# An antibody on the helical face of a PAS domain

The surface this antibody Fv covers is mostly helical, with glutamates and aspartates scattered among leucines, aromatic rings and other polar side chains. It belongs to a PAS domain-containing protein from Rhodospirillales. Every structure and binding effect here is computed, not measured.

Target sequence: MVLFFYKAVWMMKQGYNRLIELEFLDDCPENIQAFYDYWNSKRSGRSMPSRSDLDPVEMKSFLSSVILVDVEHEPLNFLYRLVGTKEVDARGFDPTGLNVSEGSFGTSVEDVLANYKIVSEKKCPVYDKEGVSSETSPLRQGDAILLPLSDDDETVNMVIAFTDYINLR

Starting design: VH: QVQLVQSGAEVKKPGASVKVSCKAFGYTFKTHAMHWVRQAPGQGLEWVGWILPFHGIPNYAQKFQGRVTMTRDTSISTAYMELSRLRSDDTAVYYCARQRHAYNAFDIWGQGTMVTVSS VL: DIQMTQSPSSVSASVGDRVTIACRASESVGNELNWYQQRPGKAPQLLIYAASKLQSGVPSRFSGSGSGTDFTLTINSLQPEDFATYYCQQYFSKPYTFGGGTKLEIK

Folding the sequences together gives this model.
């Protein structure tokens, strides 16, 4: 249902665009492409890399805009584990340790949770075009990509998200 | 106008090294992985390795580990493959190939560089 | 390493014919399988990626199918330019191995 709905209205939906078909990579910003390509380079015979496959030194240019979320299952729950400095600045507080439902920023809590649910359940990338904006600061605007991580290539246990901010000053 | 242009043919003696270049045109070099594939005369295709130009991280087929070095210079959009301690069975055409962002396939290939190793 | 076995190794056919080329992986590669065409003296060119997706600019007479270990390239209504060697390739696991090739020759 969500996939069908977004494919049918993704170009028409006001202020919110979620894409899950990899063809989005052909037209997305270069920093989103680079972040995806890095994650993809770590899959090596699996559908998803683990958290330990990602090296912070290699990721240095991304880290300030990265969010790492723990995924709990049964019931499904999302906890902020690591929040980059640009993400803290955009919020005005550090949501580390909070549930995503409590610490979300920019768009509705429901849309944010839907992104994490789709990544976790479908084990696929989610691209959220112009999904980060602030009513109090129009200069805090960007596209986000959410990518699944797994220790066993079966269960998503973390989601890593990256936001490409274009108007942050 | 997306293309990969490789350096010219090389003739080498056993024990020497060869360095092949691959210059990218018409696309963002740094975000596409670059693969190297070789083809001995009359034979099929053999994957050598790849490099992600964004960070310069190479991955090699085990067969070539210790003899191959893949590098890049992002300022001139150029990838390099160096193969050392050449043997006669390294005689092949060496191709560079760009990986797609979406789905892992090689959508743009260089014209190939013939490397001949003879005593 | 994942072994990729193509069959047949060669096939003779006429313009207008339909040809099917098989590729079998020694273990599952999901849908991470590509098909390339190589004309004599030329670099390979991508035809099909993700088992069944047609590369931009490739004629619709080419199609791919399969998943897991068994894959098929089909060429409907052969044209003179289709006489070439065809390779499958898996990209599931390094090394990203190619099949041995299938040479398509004019009858």
């Amino acid at each position: 249902m969500v996939l069908f709905f977004y494919k049918a209205v993704w170009m028409m939906k006001q202020g919110y665009n979620r894409l899950i078909e990899l063809e989005f990579l052909d037209d997305c910003p270069e920093n989103i492409q680079a972040f995806y390509d890095y994650w993809n380079s770590k899959r090596s015979g699996r559908s998803m890399p683990s958290r330990s496959d990602l090296d912070p030194v290699e990721m240095k240019s991304f880290l300030s805009s990265v969010i790492l979320v723990d995924v709990e299952h049964e019931p499904l729950n999302f906890l902020y584990r690591l929040v980059g400095t640009k993400e803290v600045d955009a919020r005005g507080f550090d949501p580390t340790g909070l549930n995503v439902s409590e610490g979300s920023f920019g768009t509705s809590v429901e849309d944010v949770l839907a992104n994490y649910k789709i990544v976790s359940e479908k084990k696929c990338p989610v691209y959220d075009k112009e999904g980060v904006s602030s009513e109090t600061s129009p200069l805090r605007q960007g596209d986000a990509i959410l990518l699944p991580l797994s220790d066993d290539d079966e269960t998503v246990n973390m989601v890593i998200a990256f936001t490409d901010y274009i108007n942050l000053r | 106008q997306v293309q990969l242009v490789q350096s010219g043919a090389e003739v080498k003696k056993p024990g020497a090294s060869v360095k092949v270049s691959c210059k990218a045109f018409g696309y963002t070099f740094k975000t596409h992985a670059m693969h190297w594939v070789r083809q001995a005369p009359g034979q099929g295709l053999e994957w050598v390795g790849w490099i992600l130009p964004f960070h310069g991280i190479p991955n090699y087929a085990q067969k070539f580990q210790g003899r191959v070095t893949m590098t890049r210079d992002t300022s001139i959009s150029t990838a390099y493959m160096e193969l050392s301690r050449l043997r006669s069975d390294d005689t092949a055409v060496y191709y560079c190939a760009r990986q797609r962002h979406a789905y892992n396939a090689f959508d743009i290939w260089g014209q190939g560089t013939m490397v001949t190793v003879s005593s | 390493d994942i072994q990729m076995t193509q069959s047949p190794s060669s096939v003779s056919a006429s313009v207008g014919d339909r040809v099917t080329i098989a590729c079998r992986a020694s273990e599952s590669v999901g849908n991470e399988l590509n098909w390339y065409q190589q004309r004599p003296g030329k670099a390979p060119q991508l035809l099909i990626y993700a088992a069944s997706k047609l590369q931009s600019g490739v004629p619709s007479r080419f199609s791919g199918s399969g998943s897991g270990t068994d894959f098929t390239l089909t060429i409907n209504s052969l044209q003179p330019e289709d006489f070439a060697t065809y390779y499958c390739q898996q990209y599931f696991s390094k090394p990203y191995t190619f099949g041995g090739g299938t040479k398509l020759e004019i009858k």

The prefixes H: and L: mark the binder's heavy and light chains, and unprefixed residues belong to the target. Numbering is sequential along each chain. Each round alters the running best, initially the starting design.

## CDR-H2 and the middle of the site

Round 1 tries H:L52R, replacing a leucine that rests against Asp37. Carrying this swap, the binder is predicted to bind far worse than the running best, and the leucine stays. No reliable bound arrangement emerges. Arginine could in principle pair with the aspartate, but this spot may need something compact and nonpolar.

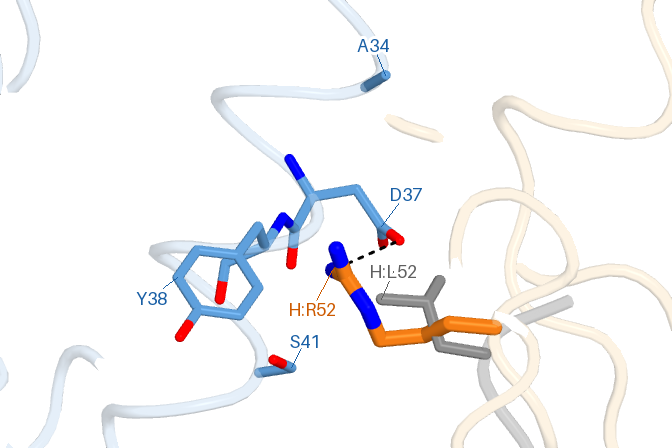
H:L52R near Ala34, Asp37, Tyr38 and Ser41, with the old side chain gray, the new one orange and target residues blue. The close-ups each come from a single predicted structure, whose polar contacts are dashed; the discussion ignores those that don't recur across predictions.

Round 2 combines H:F54R and H:I57V. The phenylalanine lies against Ala34 and Phe62, the isoleucine against Glu58. The computed binding verdict is much worse, and both swaps are dropped. The binder's placement becomes uncertain. Putting a charge on a nonpolar patch is a plausible cause, though the two effects cannot be separated.

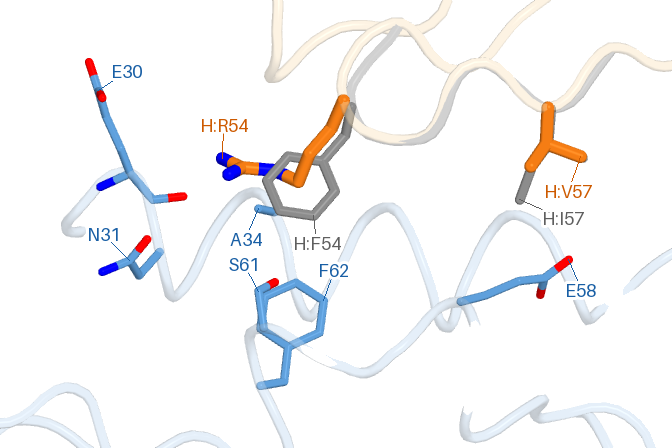
H:F54R and H:I57V laid onto the earlier pose, near Ala34, Glu58 and Phe62.

## The contacts at Ala34 and Glu23

Round 3 pairs H:T31I with L:K53G. The threonine touches Ala34, while the lysine forms a salt bridge with Glu23. Together, the swaps greatly improve predicted affinity, and both enter the running best.

H:Ile31 still meets Ala34, and L:Gly53 makes no lasting contact. Elsewhere, H:Leu52 loosens from Asp37 and L:Phe92 loses its backbone hydrogen bond to Gly45. Isoleucine may suit the alanine's methyl group better, but this round alone cannot assign the credit.

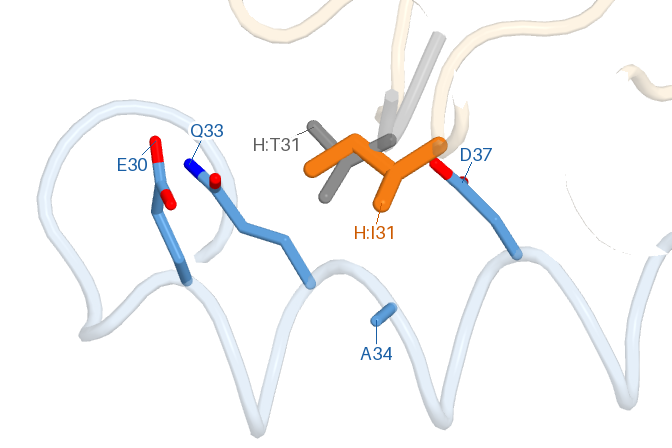
H:T31I beside Glu30, Gln33, Ala34 and Asp37.

## The heavy-chain loops along the helices

Round 4 makes H:H101S. This CDR-H3 histidine sits against Leu25, Gln33 and Asp37, hydrogen bonding to the latter two. With serine, modelled binding falls far below the running best, so the histidine remains. The variant has no dependable pose, perhaps because serine is too short to reach those partners or fill the ring's space.

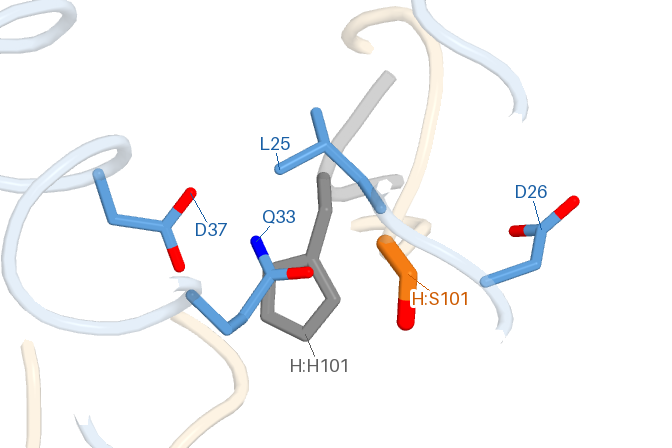
H:H101S with Leu25, Asp26, Gln33 and Asp37.

Round 5 applies H:I31T, returning the isoleucine on Ala34 to threonine while keeping L:Gly53. The verdict on predicted binding is far worse, and isoleucine is retained. New contacts cannot be read with confidence, but the comparison isolates H:Ile31. At least alongside L:Gly53 it matters greatly, probably by offering more nonpolar surface.

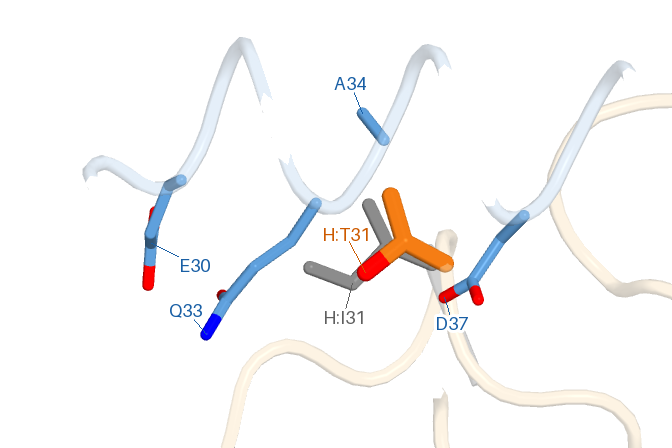
H:I31T laid onto the earlier pose, beside Glu30, Gln33, Ala34 and Asp37.

Round 6 brings H:I31F and H:Y103F. The isoleucine contacts Ala34, and the tyrosine lies across Leu22 and Glu23, hydrogen bonding to the glutamate. The pair sharply weakens expected affinity and is set aside. No convincing complex forms. A ring might crowd Ala34, and phenylalanine lacks tyrosine's hydroxyl, so either swap could be responsible.

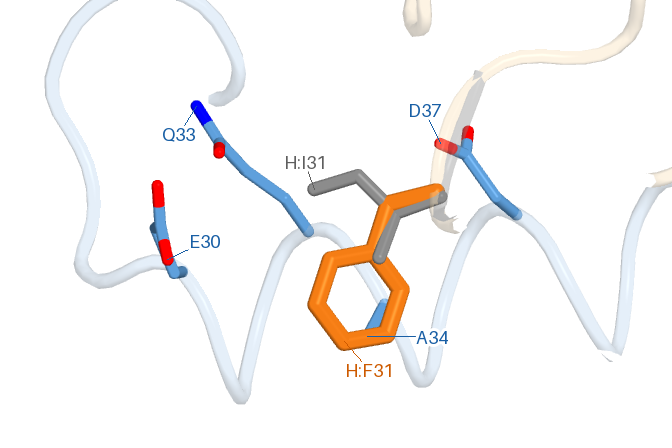
H:I31F superimposed on the earlier pose, with Glu30, Gln33, Ala34 and Asp37.

Round 7 tests H:H55D, where the histidine touches Tyr38 and Glu58 and hydrogen bonds to Ser41. Carrying aspartate, the binder is severely impaired in predicted binding, and the running best stands. Its position on the target is unresolved. A likely explanation is that the swap removes a packing ring and sets a negative charge beside Glu58.

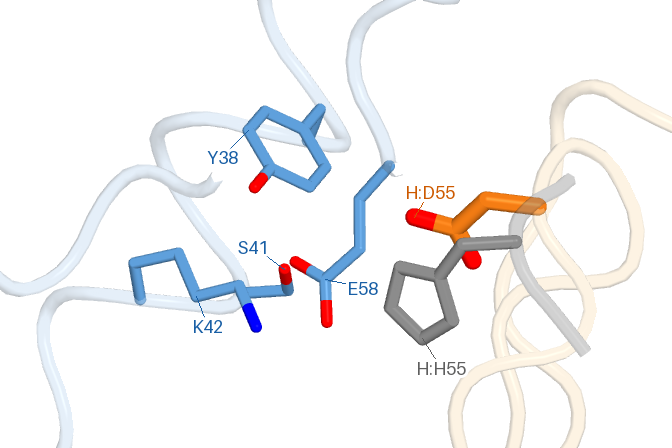
H:H55D among Tyr38, Ser41, Lys42 and Glu58.

Round 8 introduces H:N104G at an asparagine that hydrogen bonds to Asn40. The modelled verdict is much poorer binding, so asparagine stays. There is no trustworthy pose to inspect, but glycine has no amide side chain to offer and may also make CDR-H3 floppier.

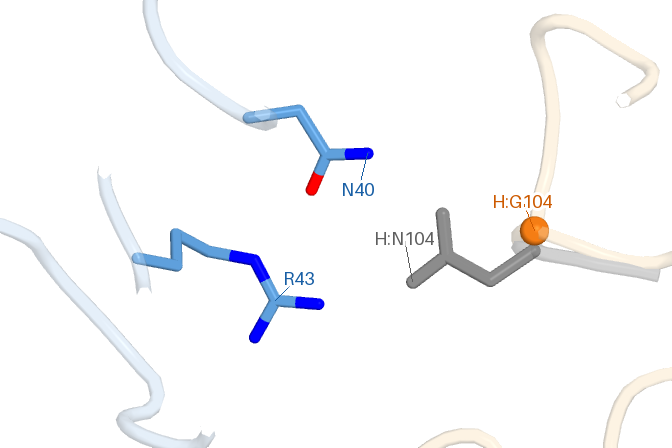
H:N104G near Asn40 and Arg43.

## Around Ser41, Leu22 and Asp26

Round 9 joins H:L52Q to the framework swap L:Y49H. The leucine now only grazes Asp37, Tyr38 and Ser41, and the tyrosine just brushes Glu23. These swaps greatly reduce computed affinity, and neither is kept. The variant cannot be placed reliably, and such faint original contacts do not explain so large a loss.

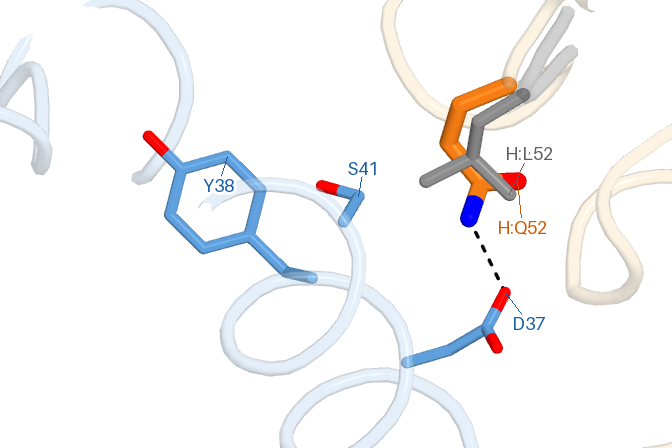
H:L52Q alongside Asp37, Tyr38 and Ser41.

Round 10 tries H:L52Y at the same lightly engaged leucine, plus H:A102R at an alanine nestled against Leu22 and Leu25. With both, the binder is expected to bind far less well than the running best, which is unchanged. The bound arrangement is uncertain. Each swap adds bulk and arginine brings charge toward the target's leucines, so either could spoil the fit.

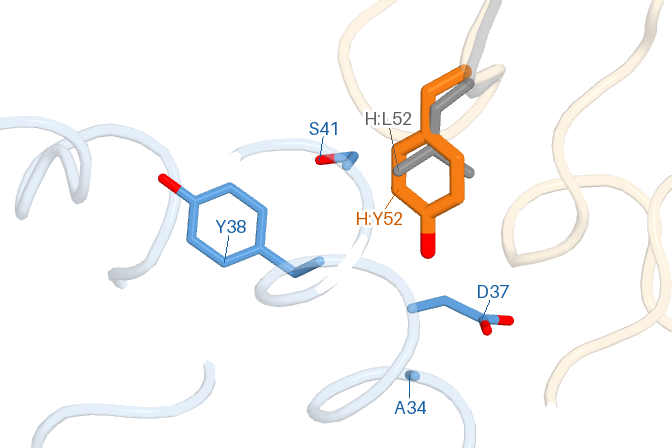
H:L52Y laid onto the earlier pose, near Ala34, Asp37, Tyr38 and Ser41.

Round 11 makes H:R100K, changing an arginine that only just reaches Asp26. The predicted binding verdict is far worse, and arginine remains. No clear pose results, although the charge is preserved. Arginine's broad guanidinium group may engage the aspartate, or support the loop, in a way lysine cannot.

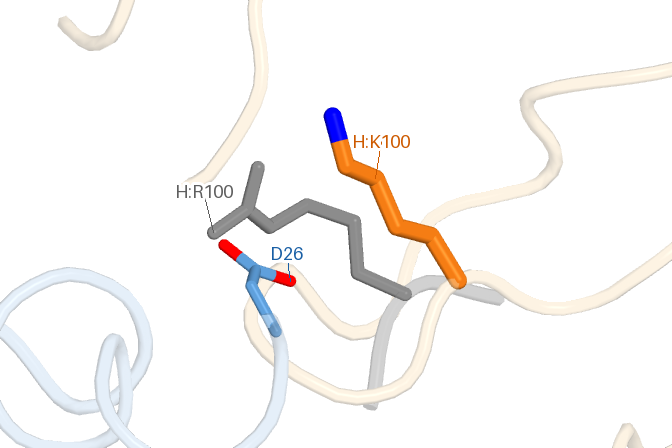
H:R100K next to Asp26.

## From Glu30 to the aromatic patch

Round 12 tests H:T28V. This CDR-H1 threonine both leans on Glu30 and hydrogen bonds to it. The swap weakens predicted affinity and is not carried forward. Valine still touches Glu30, and H:Ile31 gains contact with Gln33, but the hydrogen bond is gone. Because valine and threonine are so alike in shape, the missing hydroxyl is the likely cause.

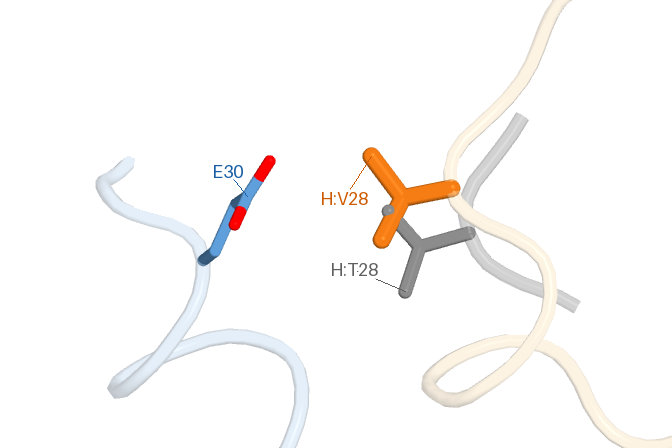
H:T28V beside Glu30.

Round 13 combines H:I31V and H:F54D. The isoleucine rests on Ala34, and the phenylalanine now lies against Tyr38 and Phe62. Carrying the pair, the binder falls far behind the running best in modelled binding, so both are discarded. Its contacts cannot be established. Aspartate seems a poor partner for aromatic rings near Glu58, though shortening the isoleucine may contribute too.

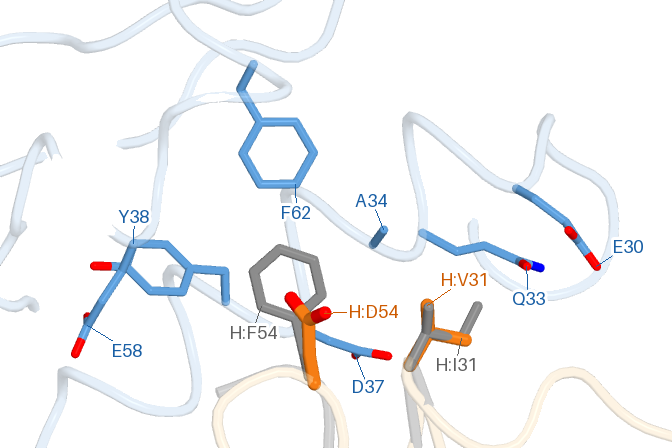
H:I31V and H:F54D overlaid on the earlier pose, with Ala34, Tyr38, Glu58 and Phe62.

Round 14 applies H:T28K to the threonine that hydrogen bonds to Glu30. The computed verdict is much weaker binding, and threonine stays. The variant finds no credible placement, despite the opposite charges. As with valine, the short hydroxyl-bearing side chain is lost, and lysine may also be too long for the space.

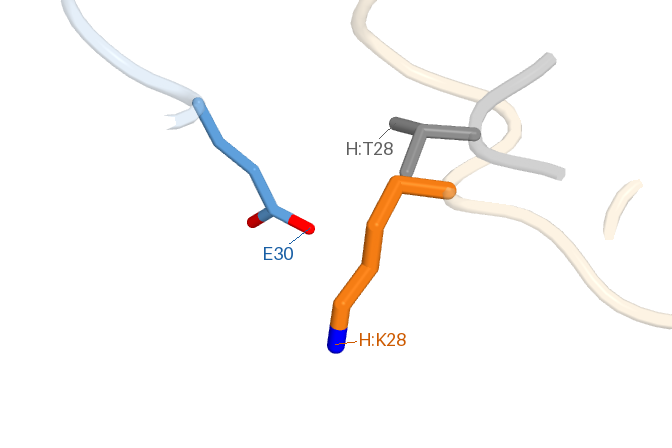
H:T28K beside Glu30.

## The light-chain edge at Gly45

Round 15 makes L:F92N in CDR-L3, where the phenylalanine only skims Gly45. The swap improves predicted affinity and joins the running best. Asparagine also merely grazes Gly45, while H:Ala102 loses contact with Leu25. These contacts do not explain the gain.

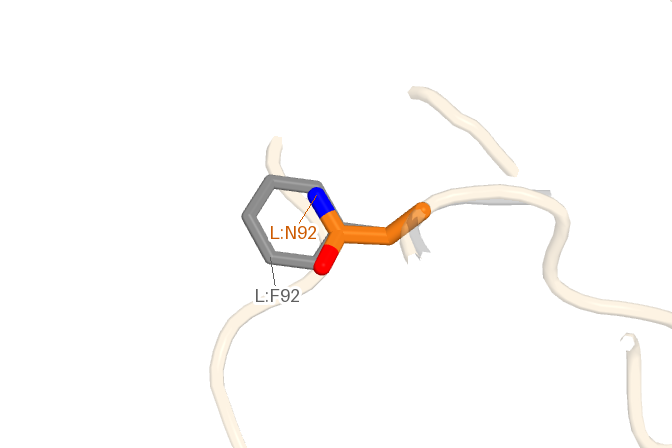
L:F92N, with no target residue close enough to be drawn.

## The interface as a whole

The overall best design carries H:T31I, L:K53G and L:F92N. It is predicted to bind far better than the starting design, with moderate confidence in the modelled interface.

Final design: VH: QVQLVQSGAEVKKPGASVKVSCKAFGYTFKIHAMHWVRQAPGQGLEWVGWILPFHGIPNYAQKFQGRVTMTRDTSISTAYMELSRLRSDDTAVYYCARQRHAYNAFDIWGQGTMVTVSS VL: DIQMTQSPSSVSASVGDRVTIACRASESVGNELNWYQQRPGKAPQLLIYAASGLQSGVPSRFSGSGSGTDFTLTINSLQPEDFATYYCQQYNSKPYTFGGGTKLEIK

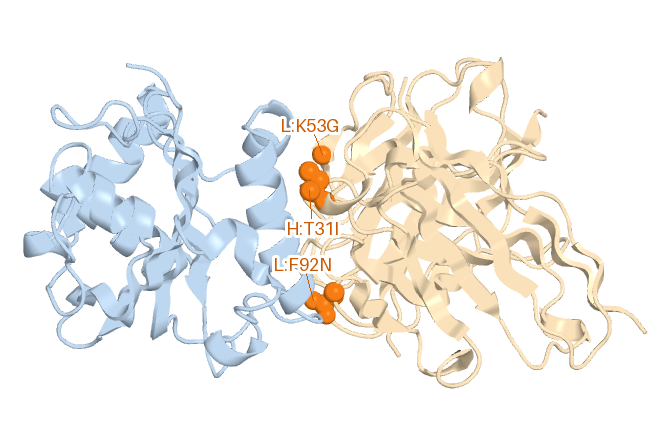
The final complex, with the target pale blue, the binder pale orange and side chains that differ from the start as orange spheres.

The predictions favor an interface carried by the heavy chain, with closely fitted polar partners. H:Thr28 offers a hydroxyl to Glu30, H:His101 hydrogen bonds to Gln33 and Asp37, H:His55 to Ser41, and H:Asn104 to Asn40. H:Arg100 forms a salt bridge with Asp26 in the final model. Single swaps support each of these residues, as well as the nonpolar H:Ile31 over Ala34.

The evidence is less direct for residues changed only in pairs: aromatic H:Phe54 against Tyr38 and Phe62, small H:Ala102 against Leu22, and H:Tyr103 and L:Tyr49 hydrogen bonding to Glu23. Near Ser41, every variant lacking H:Leu52 fares much worse, and H:Trp50 makes contact but is untested. At the light-chain edge, L:Asn92 is preferred to phenylalanine, and the best design does without the lysine salt bridge to Glu23.

The predictions argue against stripping away hydrogen-bonding groups, placing an acid beside Glu58, or adding long positive side chains simply because the target is acidic. On this surface, size and hydrogen-bond geometry appear to count for more than opposite charge.